# Nanobody contacts on an archaeal cupin domain protein

## The target surface

The surface covered by the nanobody comprised strands and neighbouring loops of an archaeal cupin domain protein, and presented both hydrophobic and charged side chains. All structures and outcomes described here were computed rather than measured, and may not reflect real binding.

Target sequence: MRKMVVVDPEKIEWEAVKELPEGAWIKMLSIDEETGAFSALFKFDKGFHEPRHNHPSDHDIVIRTGKLVDAEGKEVKKGMFFFAPAGEEHGPFDAPDECVFYAYFNGPAF

Starting nanobody (VHH) sequence: QVQLVESGGGLVQAEGSLRLSCLVSGDPYSLDAMGWYRQAPGKQREFVARILNDDDIRYADSVRGRFTISKDNSKKTLYLQMGSLQPEDTAVYYCRLLLLRDYWGQGTQVTVSS

This is the structural model for those sequences.
Amino acid sequence: MRKMVVVDPEKIEWEAVKELPEGAWIKMLSIDEETGAFSALFKFDKGFHEPRHNHPSDHDIVIRTGKLVDAEGKEVKKGMFFFAPAGEEHGPFDAPDECVFYAYFNGPAF
Amino acid sequence: QVQLVESGGGLVQAEGSLRLSCLVSGDPYSLDAMGWYRQAPGKQREFVARILNDDDIRYADSVRGRFTISKDNSKKTLYLQMGSLQPEDTAVYYCRLLLLRDYWGQGTQVTVSS
């Protein structure tokens, strides 16, 4: 079970997301050590391409800066919400400029 | 990839002590959620202890005061110092690393005889 926290992301270093291609970064904000549910900030560098993928867990995303663009040119931009349930394929997505988004996963991302 | 290998289990008499080790190979994230779990025969796996970010430590009530979790980042090793062992502590003990991916070790048997 996660405990109540107040976290300042400015005091956290970005770390590379080892499961993704170079150019994806994470700041872990909170994690449930029993389930793996977590809240984090993610950053995609300018020009990052996220391959088509799924996750073993549901996830919610809210774009904070920049945007993600799908293969048809549809945009998920600042302030927009994206949800995908566990196992559902989504993407690919491109970040034409640096994109920062908040994500909640109800379990491990990989 | 990250792999977890437990060691240090064995047979020990009641009131004895044992130290378990979990060697972490690979390159774990700096925000670590590492812990120990155990499973006695015929029972569900249960939480024992965990450490988050080197300074947030939690114990199950049944082991508080008797067990100490610690970590040596330079050796990539998680420890569980078990003291005042009782027969009810008999179980397979598992190391877990839980971040973006859930990793478990294979377990090490601890048997406490009366």

Residues were numbered sequentially along each chain, not by an antibody scheme, and belong to the binder unless assigned to the target. Of the three binding loops, CDR1 initially lay along target Glu15 to Glu19, CDR2 paired with charges on target Lys3, Glu33 and Glu34, and CDR3 reached from target Glu33 to Phe110. Each mutant was made from, and compared with, the best design so far, termed the template.

## The CDR1 and CDR3 footprint

With Tyr29→Asp, Arg58→Lys and Tyr103→Ala included, the binder was predicted to underperform the template. Tyr29 had rested against target Val17 and Lys18, with hydrogen bonds to the Lys18 backbone and to Glu19. Arg58 had formed salt bridges with target Glu33 and Glu34, while Tyr103 had only grazed target Glu19. The mutant could not be placed reliably. Exchanging an aromatic ring for a negative charge beside an acidic loop was a plausible cause, although the mutations were not separated.

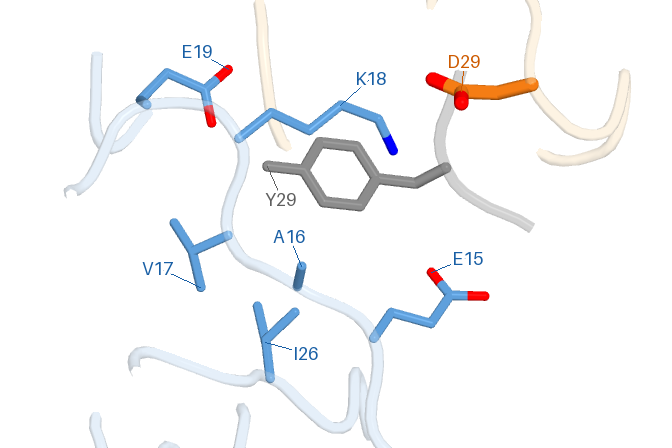
Tyr29→Asp laid onto the template pose near target Val17, Lys18 and Glu19, with the old side chain gray, the new one orange and target residues blue. These views use one predicted model apiece and draw its polar contacts as dashes; the text goes by what most predictions agree on, which may be fewer bonds.

With Arg96→Phe, the binder was expected to grip the target less well. Arg96 in CDR3 had donated hydrogen bonds to the backbone of target Glu33 and Glu34. A phenyl ring has no such donors, which may explain why no dependable binding arrangement emerged.

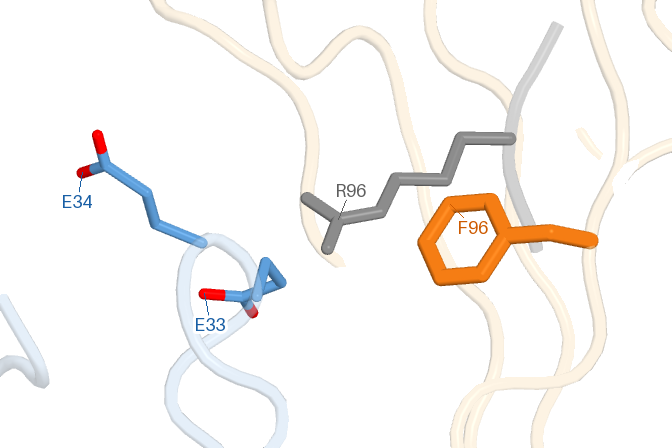
Arg96→Phe beside target Glu33 and Glu34.

The computed outcome of Leu98→Asp and Leu100→Gly for target engagement was a loss. Leu98 had lain against target Glu33, Glu34 and Gly36. Leu100 had occupied a hydrophobic patch formed by target Ile26, Phe38 and Phe110, with its backbone hydrogen-bonded to that of target Ala109 and Phe110. The mutant's position was uncertain. Aspartate was probably repelled by the glutamates, and glycine would have vacated the patch and loosened the loop, so either could have been responsible.

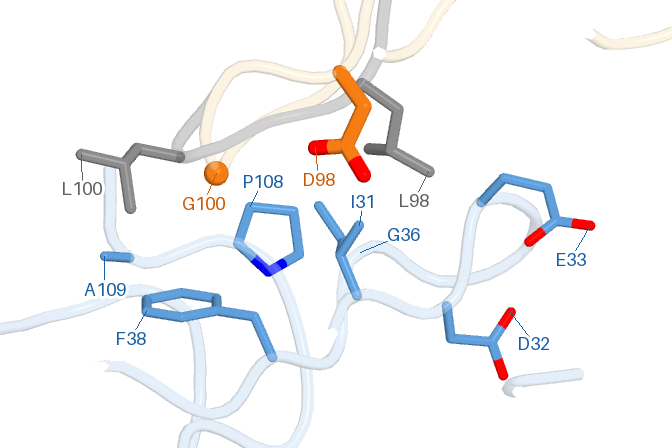
Leu98→Asp and Leu100→Gly laid onto the template pose, with target Glu33, Gly36, Phe38 and Ala109.

Following Tyr29→Ser, Leu31→Ile and Asp102→Ser, predicted binding was reduced. Leu31 had contacted target Met28, and Asp102 had only brushed target Pro108. No trustworthy complex was obtained. Serine was probably too small to reproduce the contacts of Tyr29 along target Val17 to Glu19, but the other mutations may have contributed. The starting design remained the template.

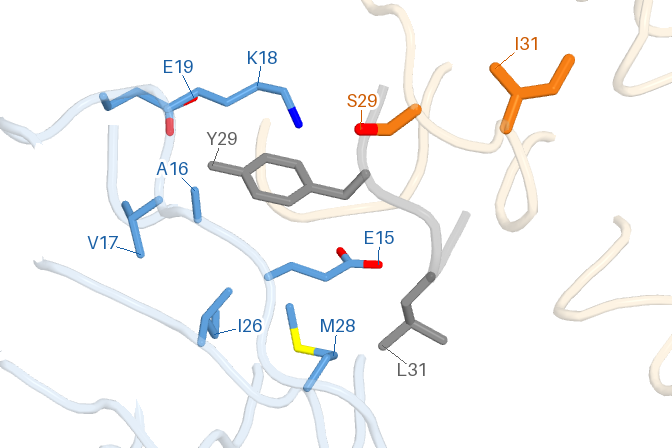
Tyr29→Ser and Leu31→Ile laid onto the template pose, with target Val17, Lys18, Glu19 and Met28.

Pro28→Arg was judged a winner for predicted binding and was carried forward. Pro28 had made no consistent contact, whereas Arg28 formed a hydrogen bond to target Lys18 through its backbone. The binder also shifted, bringing Tyr37 and Phe47 to target Glu33 and Leu52 to target Met28, while Tyr29 lost its contact with target Val17 and its bond to the Lys18 backbone. Removing the rigid proline may have let CDR1 settle differently, since no salt bridge from the new side chain accounted for the gain.

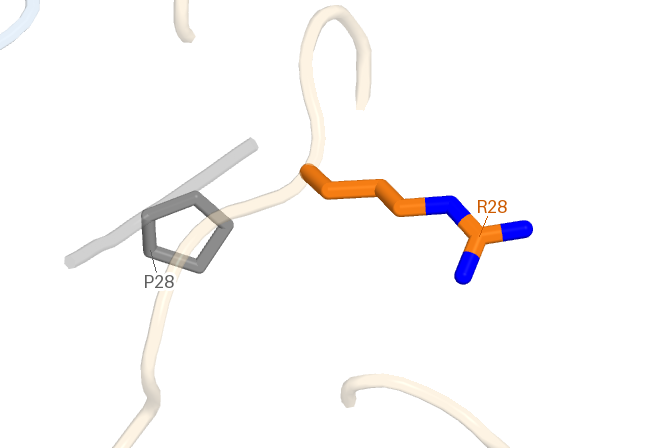
Pro28→Arg, with the previous binder laid onto the new pose and no target residue near enough to be drawn.

## Around target Met28 and Glu33

With Leu99→Asn included, the binder was predicted to track the template closely. Leu99 had packed against target Met28, while asparagine only skimmed target Met28 and Ile31. Arg50 gained packing against target Glu33, and Leu52 lost contact with target Ser30 and Ile31. Leucine at position 99 thus seemed dispensable in this pose, but the mutation offered no advantage and was not kept.

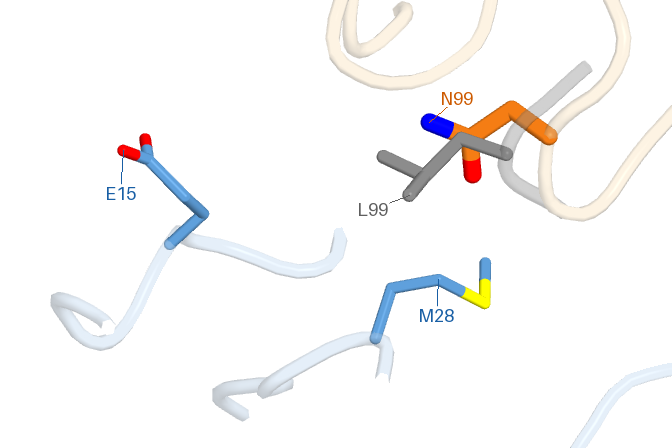
Leu99→Asn with target Glu15 and Met28.

With Arg50→Asn, the modelled grip on the target was far worse. Arg50 in CDR2 had formed a salt bridge with target Glu33, and the mutant found no well-defined position. Asparagine is shorter and uncharged, so this single mutation suggested that the charge pair was an important anchor.

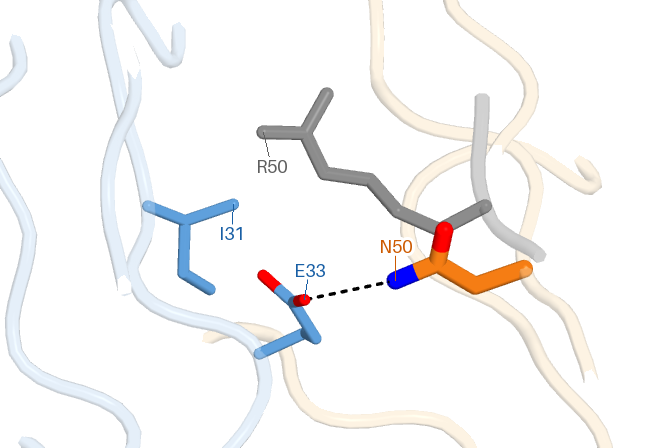
Arg50→Asn beside target Ile31 and Glu33.

The predicted outcome of Arg58→Asp, Arg96→Tyr and Leu99→Phe was a large loss of engagement. In the template, Arg58 had lightly touched target Lys3 and Glu33, Arg96 had bonded to the backbone of that glutamate, and Leu99 had met target Met28. The new contacts could not be assigned. Removing two positive charges and adding a negative one near target Glu33 was probably unfavorable, and the effect of Phe99 could not be distinguished.

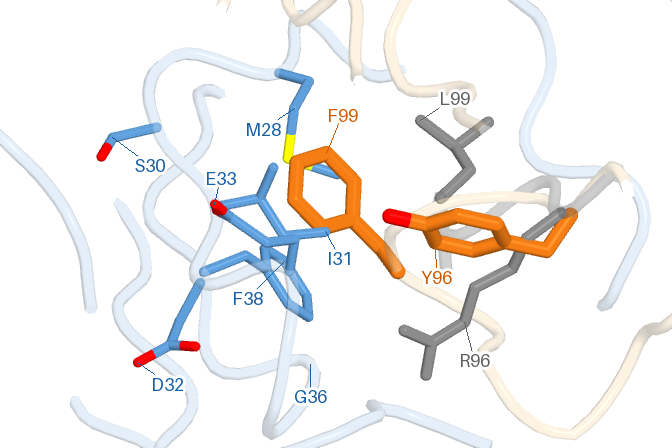
Leu99→Phe and Arg96→Tyr laid onto the template pose, with target Met28, Ile31, Glu33 and Phe38.

Following Ala33→Leu and Leu99→Tyr, computed binding was enhanced, and this mutant became the template. Ala33 had lacked a stable partner, whereas Leu33 reached target Glu15 and Met28. Tyr99 kept the contact with target Met28, extended to Phe38 and Phe110, and formed main-chain hydrogen bonds with target Ala109 and Phe110. The pose shifted, placing Leu100 against target Glu19 and Arg101 against target Pro56 and Pro108. The larger side chains probably covered the hydrophobic surface more fully, though neither could be credited alone.

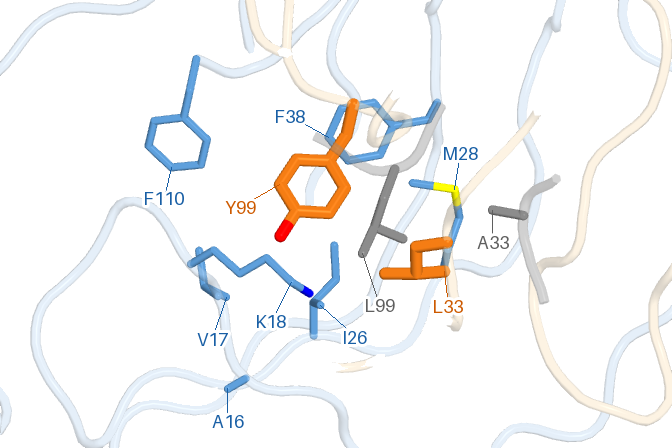
Leu99→Tyr and Ala33→Leu with target Ile26, Met28, Phe38 and Phe110.

## The CDR3 tip and its flank

The pairing of Arg50→Asn with Leu100→Tyr was judged a setback for predicted binding and was discarded. Asn50 lost the salt bridge to target Glu33. Where Leu100 had met target Glu19 and Phe110, Tyr100 also reached target Val17, Ile26 and Phe38, and hydrogen-bonded to Glu19 and the backbones of Lys18 and Ala109. The binder moved, and Ser30 lost its hydrogen bond to target Glu15. Broader contacts at the tip apparently did not compensate for the missing charge pair.

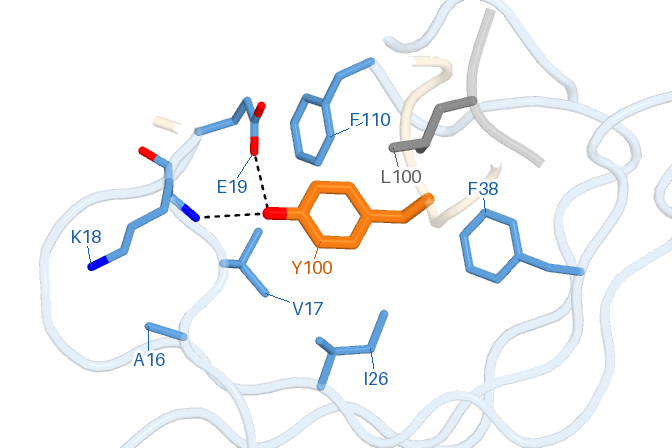
Leu100→Tyr near target Val17, Glu19, Ile26, Phe38 and Phe110, with the previous binder laid onto the new pose.

With Asp102→Asn included, the binder was expected to outbind the template, and the mutation was retained. Neither residue made a persistent contact with the target, so the contacts did not explain the gain. Removing a negative charge near an acidic surface may have helped at longer range.

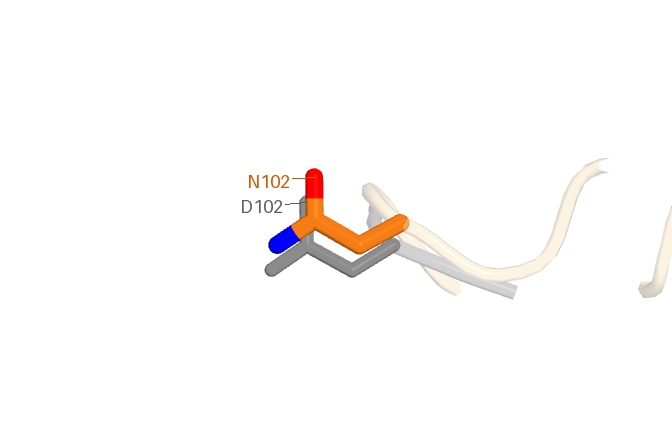
Asp102→Asn, with no target residue near enough to be drawn.

## The strand surface at target Met28 and Ile31

With Leu52→Met, the binder was predicted to grip the target far less well. Like leucine, methionine lay against target Met28 and Ile31, and the only contact lost was a hydrogen bond from Tyr99 to target Glu19. The longer, more flexible side chain may have altered the seating of the binder, but the contacts did little to explain so large a decline.

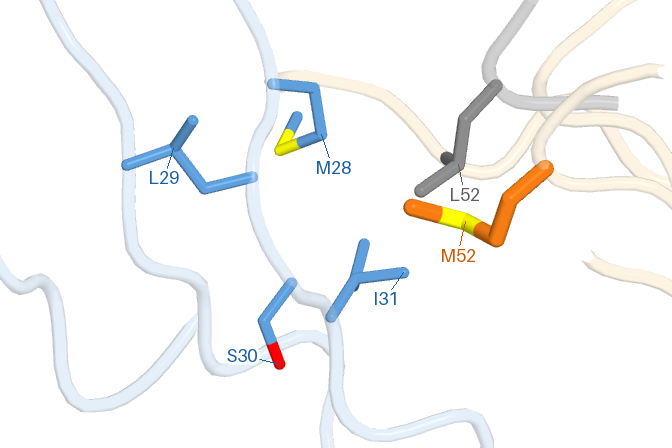
Leu52→Met beside target Met28, Leu29, Ser30 and Ile31.

The modelled outcome of Leu52→Ile was a large loss of engagement. Leu52 had sat on target Met28 and Ile31, whereas the mutant could not be positioned with confidence. Isoleucine matches leucine in size but branches closer to the backbone, which suggested that hydrophobicity alone was insufficient and that local shape or loop conformation mattered.

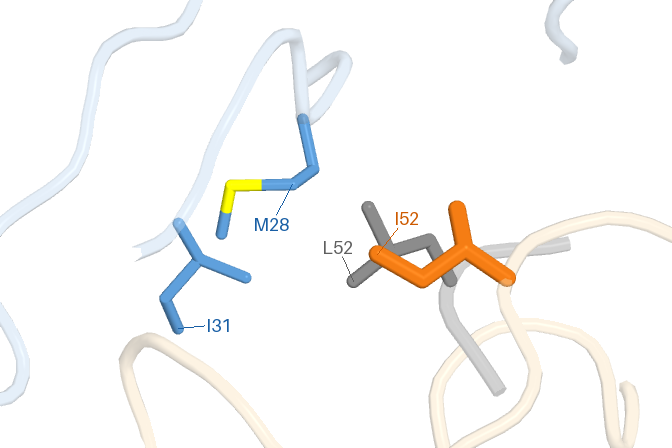
Leu52→Ile beside target Met28 and Ile31.

Following Tyr99→Asp, predicted binding was sharply reduced. Tyr99 had covered target Met28, Phe38 and Phe110 and had hydrogen-bonded to target Glu19 and the Ala109 backbone. No reliable arrangement was found for the mutant. Because neutral asparagine had been tolerated here in an earlier template, the penalty may have reflected a negative charge among hydrophobic residues and near target Glu19, as well as loss of the ring.

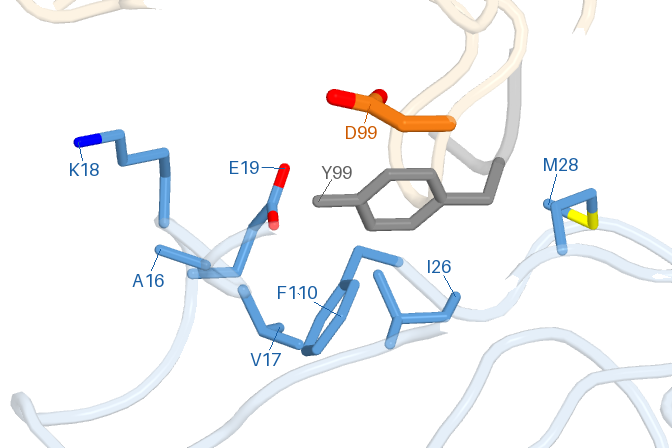
Tyr99→Asp with target Glu19, Ile26, Met28 and Phe110.

Asp27→Phe together with Leu52→Tyr was judged a major setback for computed binding. Asp27 had held target Lys18 through a salt bridge, packing and a backbone hydrogen bond, and Leu52 had contacted target Met28 and Ile31. The mutant's binding mode was unresolved. Phenylalanine could not preserve the charge pair, and tyrosine may have crowded the strand, but their separate costs were unknown. The Asn102 design remained the template.

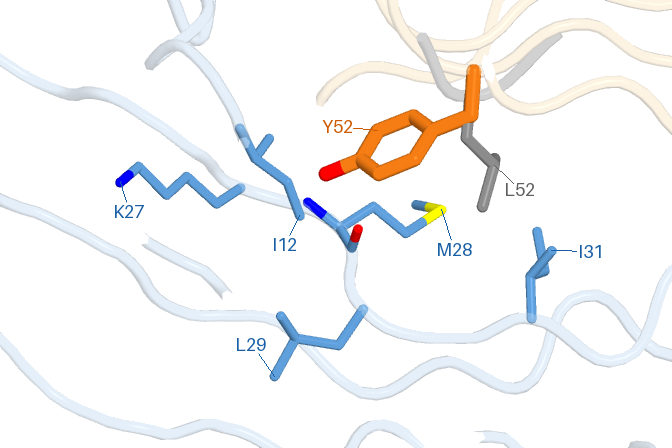
Leu52→Tyr laid onto the template pose, with target Ile12, Met28 and Ile31.

## From target Phe110 to Glu33

With Leu100→Ile included, the binder was expected to perform much like the template, which was kept. Both side chains rested on target Glu19 and Phe110. Leu98 gained packing against target Ile31, while Tyr99 gained contact with target Ile26 and a main-chain bond to Phe110 but lost its bond to target Glu19. These changes may have offset one another, and position 100 accepted a change in branching that position 52 had not.

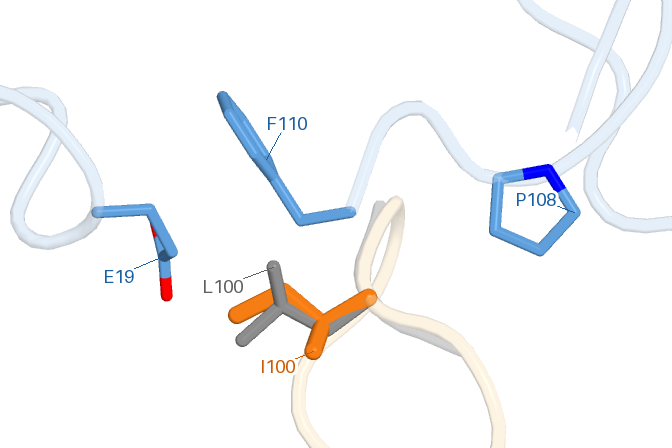
Leu100→Ile with target Glu19, Pro108 and Phe110.

With Arg28→Ile and Leu98→Phe, the predicted grip on the target was much weaker. Arg28 had been in only marginal contact with target Lys18, as had Leu98 with target Ile31, and the mutant gave no credible complex. Such light contacts did not account for the result. Isoleucine may have constrained CDR1 or removed a useful positive charge, or phenylalanine may have been too bulky beside the strand.

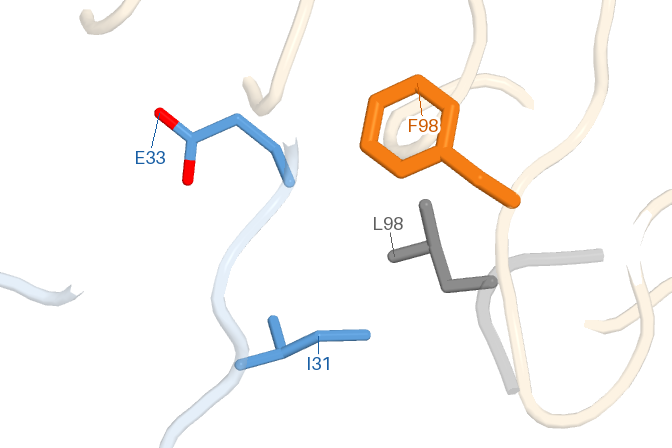
Leu98→Phe beside target Ile31 and Glu33.

The computed outcome of Leu52→Arg, Asn53→Gly and Arg58→Lys was improved engagement, and all three were adopted. Arg52 only brushed target Met28 and Ile31, where leucine had packed, and Gly53 gave up a faint contact with target Ile12. Lys58 preserved the salt bridge to target Glu33, despite lying near the like charge of target Lys3. As the pose shifted, Tyr29 gained packing against target Glu15 and Val17 and recovered its bond to the Lys18 backbone, while Leu33 left target Met28. A more flexible, more positive CDR2 may have allowed this reseating, but no individual contribution was isolated.

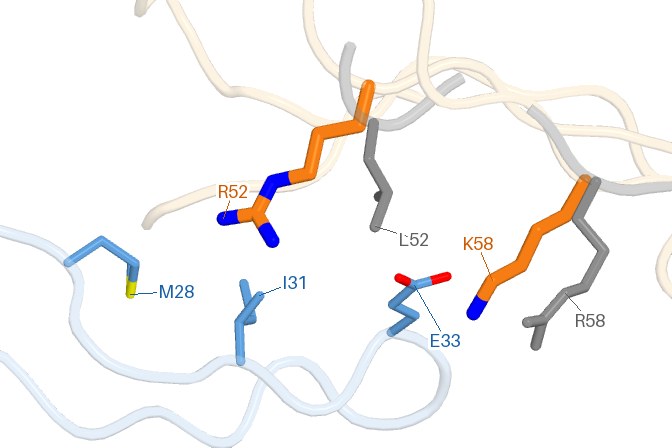
Arg58→Lys and Leu52→Arg near target Met28, Ile31 and Glu33, with the previous binder laid onto the new pose.

## The whole interface

This last mutant was the best design overall and was predicted to bind far better than the starting nanobody. It carried Pro28→Arg, Ala33→Leu, Leu52→Arg, Asn53→Gly, Arg58→Lys, Leu99→Tyr and Asp102→Asn.

Final sequence: QVQLVESGGGLVQAEGSLRLSCLVSGDRYSLDLMGWYRQAPGKQREFVARIRGDDDIKYADSVRGRFTISKDNSKKTLYLQMGSLQPEDTAVYYCRLLYLRNYWGQGTQVTVSS

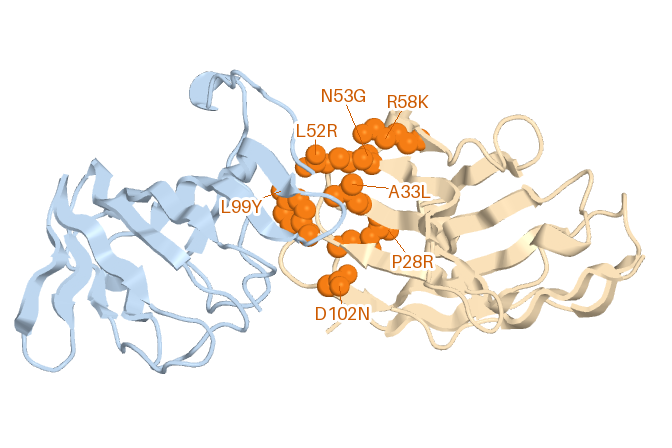
The final complex, with the target pale blue, the binder pale orange and side chains that differ from the start shown as orange spheres.

The predictions favored positive charges and hydrogen-bond donors around target Glu33 and Glu34. Arg50 supplied a salt bridge and Arg96 bonded to the target backbone, each supported by a single mutation, while position 58 could pair with target Glu33 as arginine or lysine. Over the hydrophobic surface, the favored design placed Leu33 and Leu98 on target Ile31, Tyr99 on target Met28, and Leu100 on target Ile26, Phe38 and Phe110, with backbone pairing to target Ala109 and Phe110. Isoleucine had also served at position 100. Along target Glu15 to Glu19, the design retained Asp27, the aromatic Tyr29 and the hydrogen-bonding Ser30, although none was tested alone.

The predictions also preferred arginine to proline at position 28 and asparagine to aspartate at 102. They disfavored aspartate at 99, as well as combinations that placed it at 29, 58 or 98, and they disfavored aromatic replacements for Arg96. At position 52, even conservative hydrophobic exchanges fared poorly, and arginine was accepted in the company of other CDR2 mutations. Overall, the favored binder combined a closely fitting hydrophobic CDR3 with basic side chains facing the target's acidic loop, and avoided added negative charge.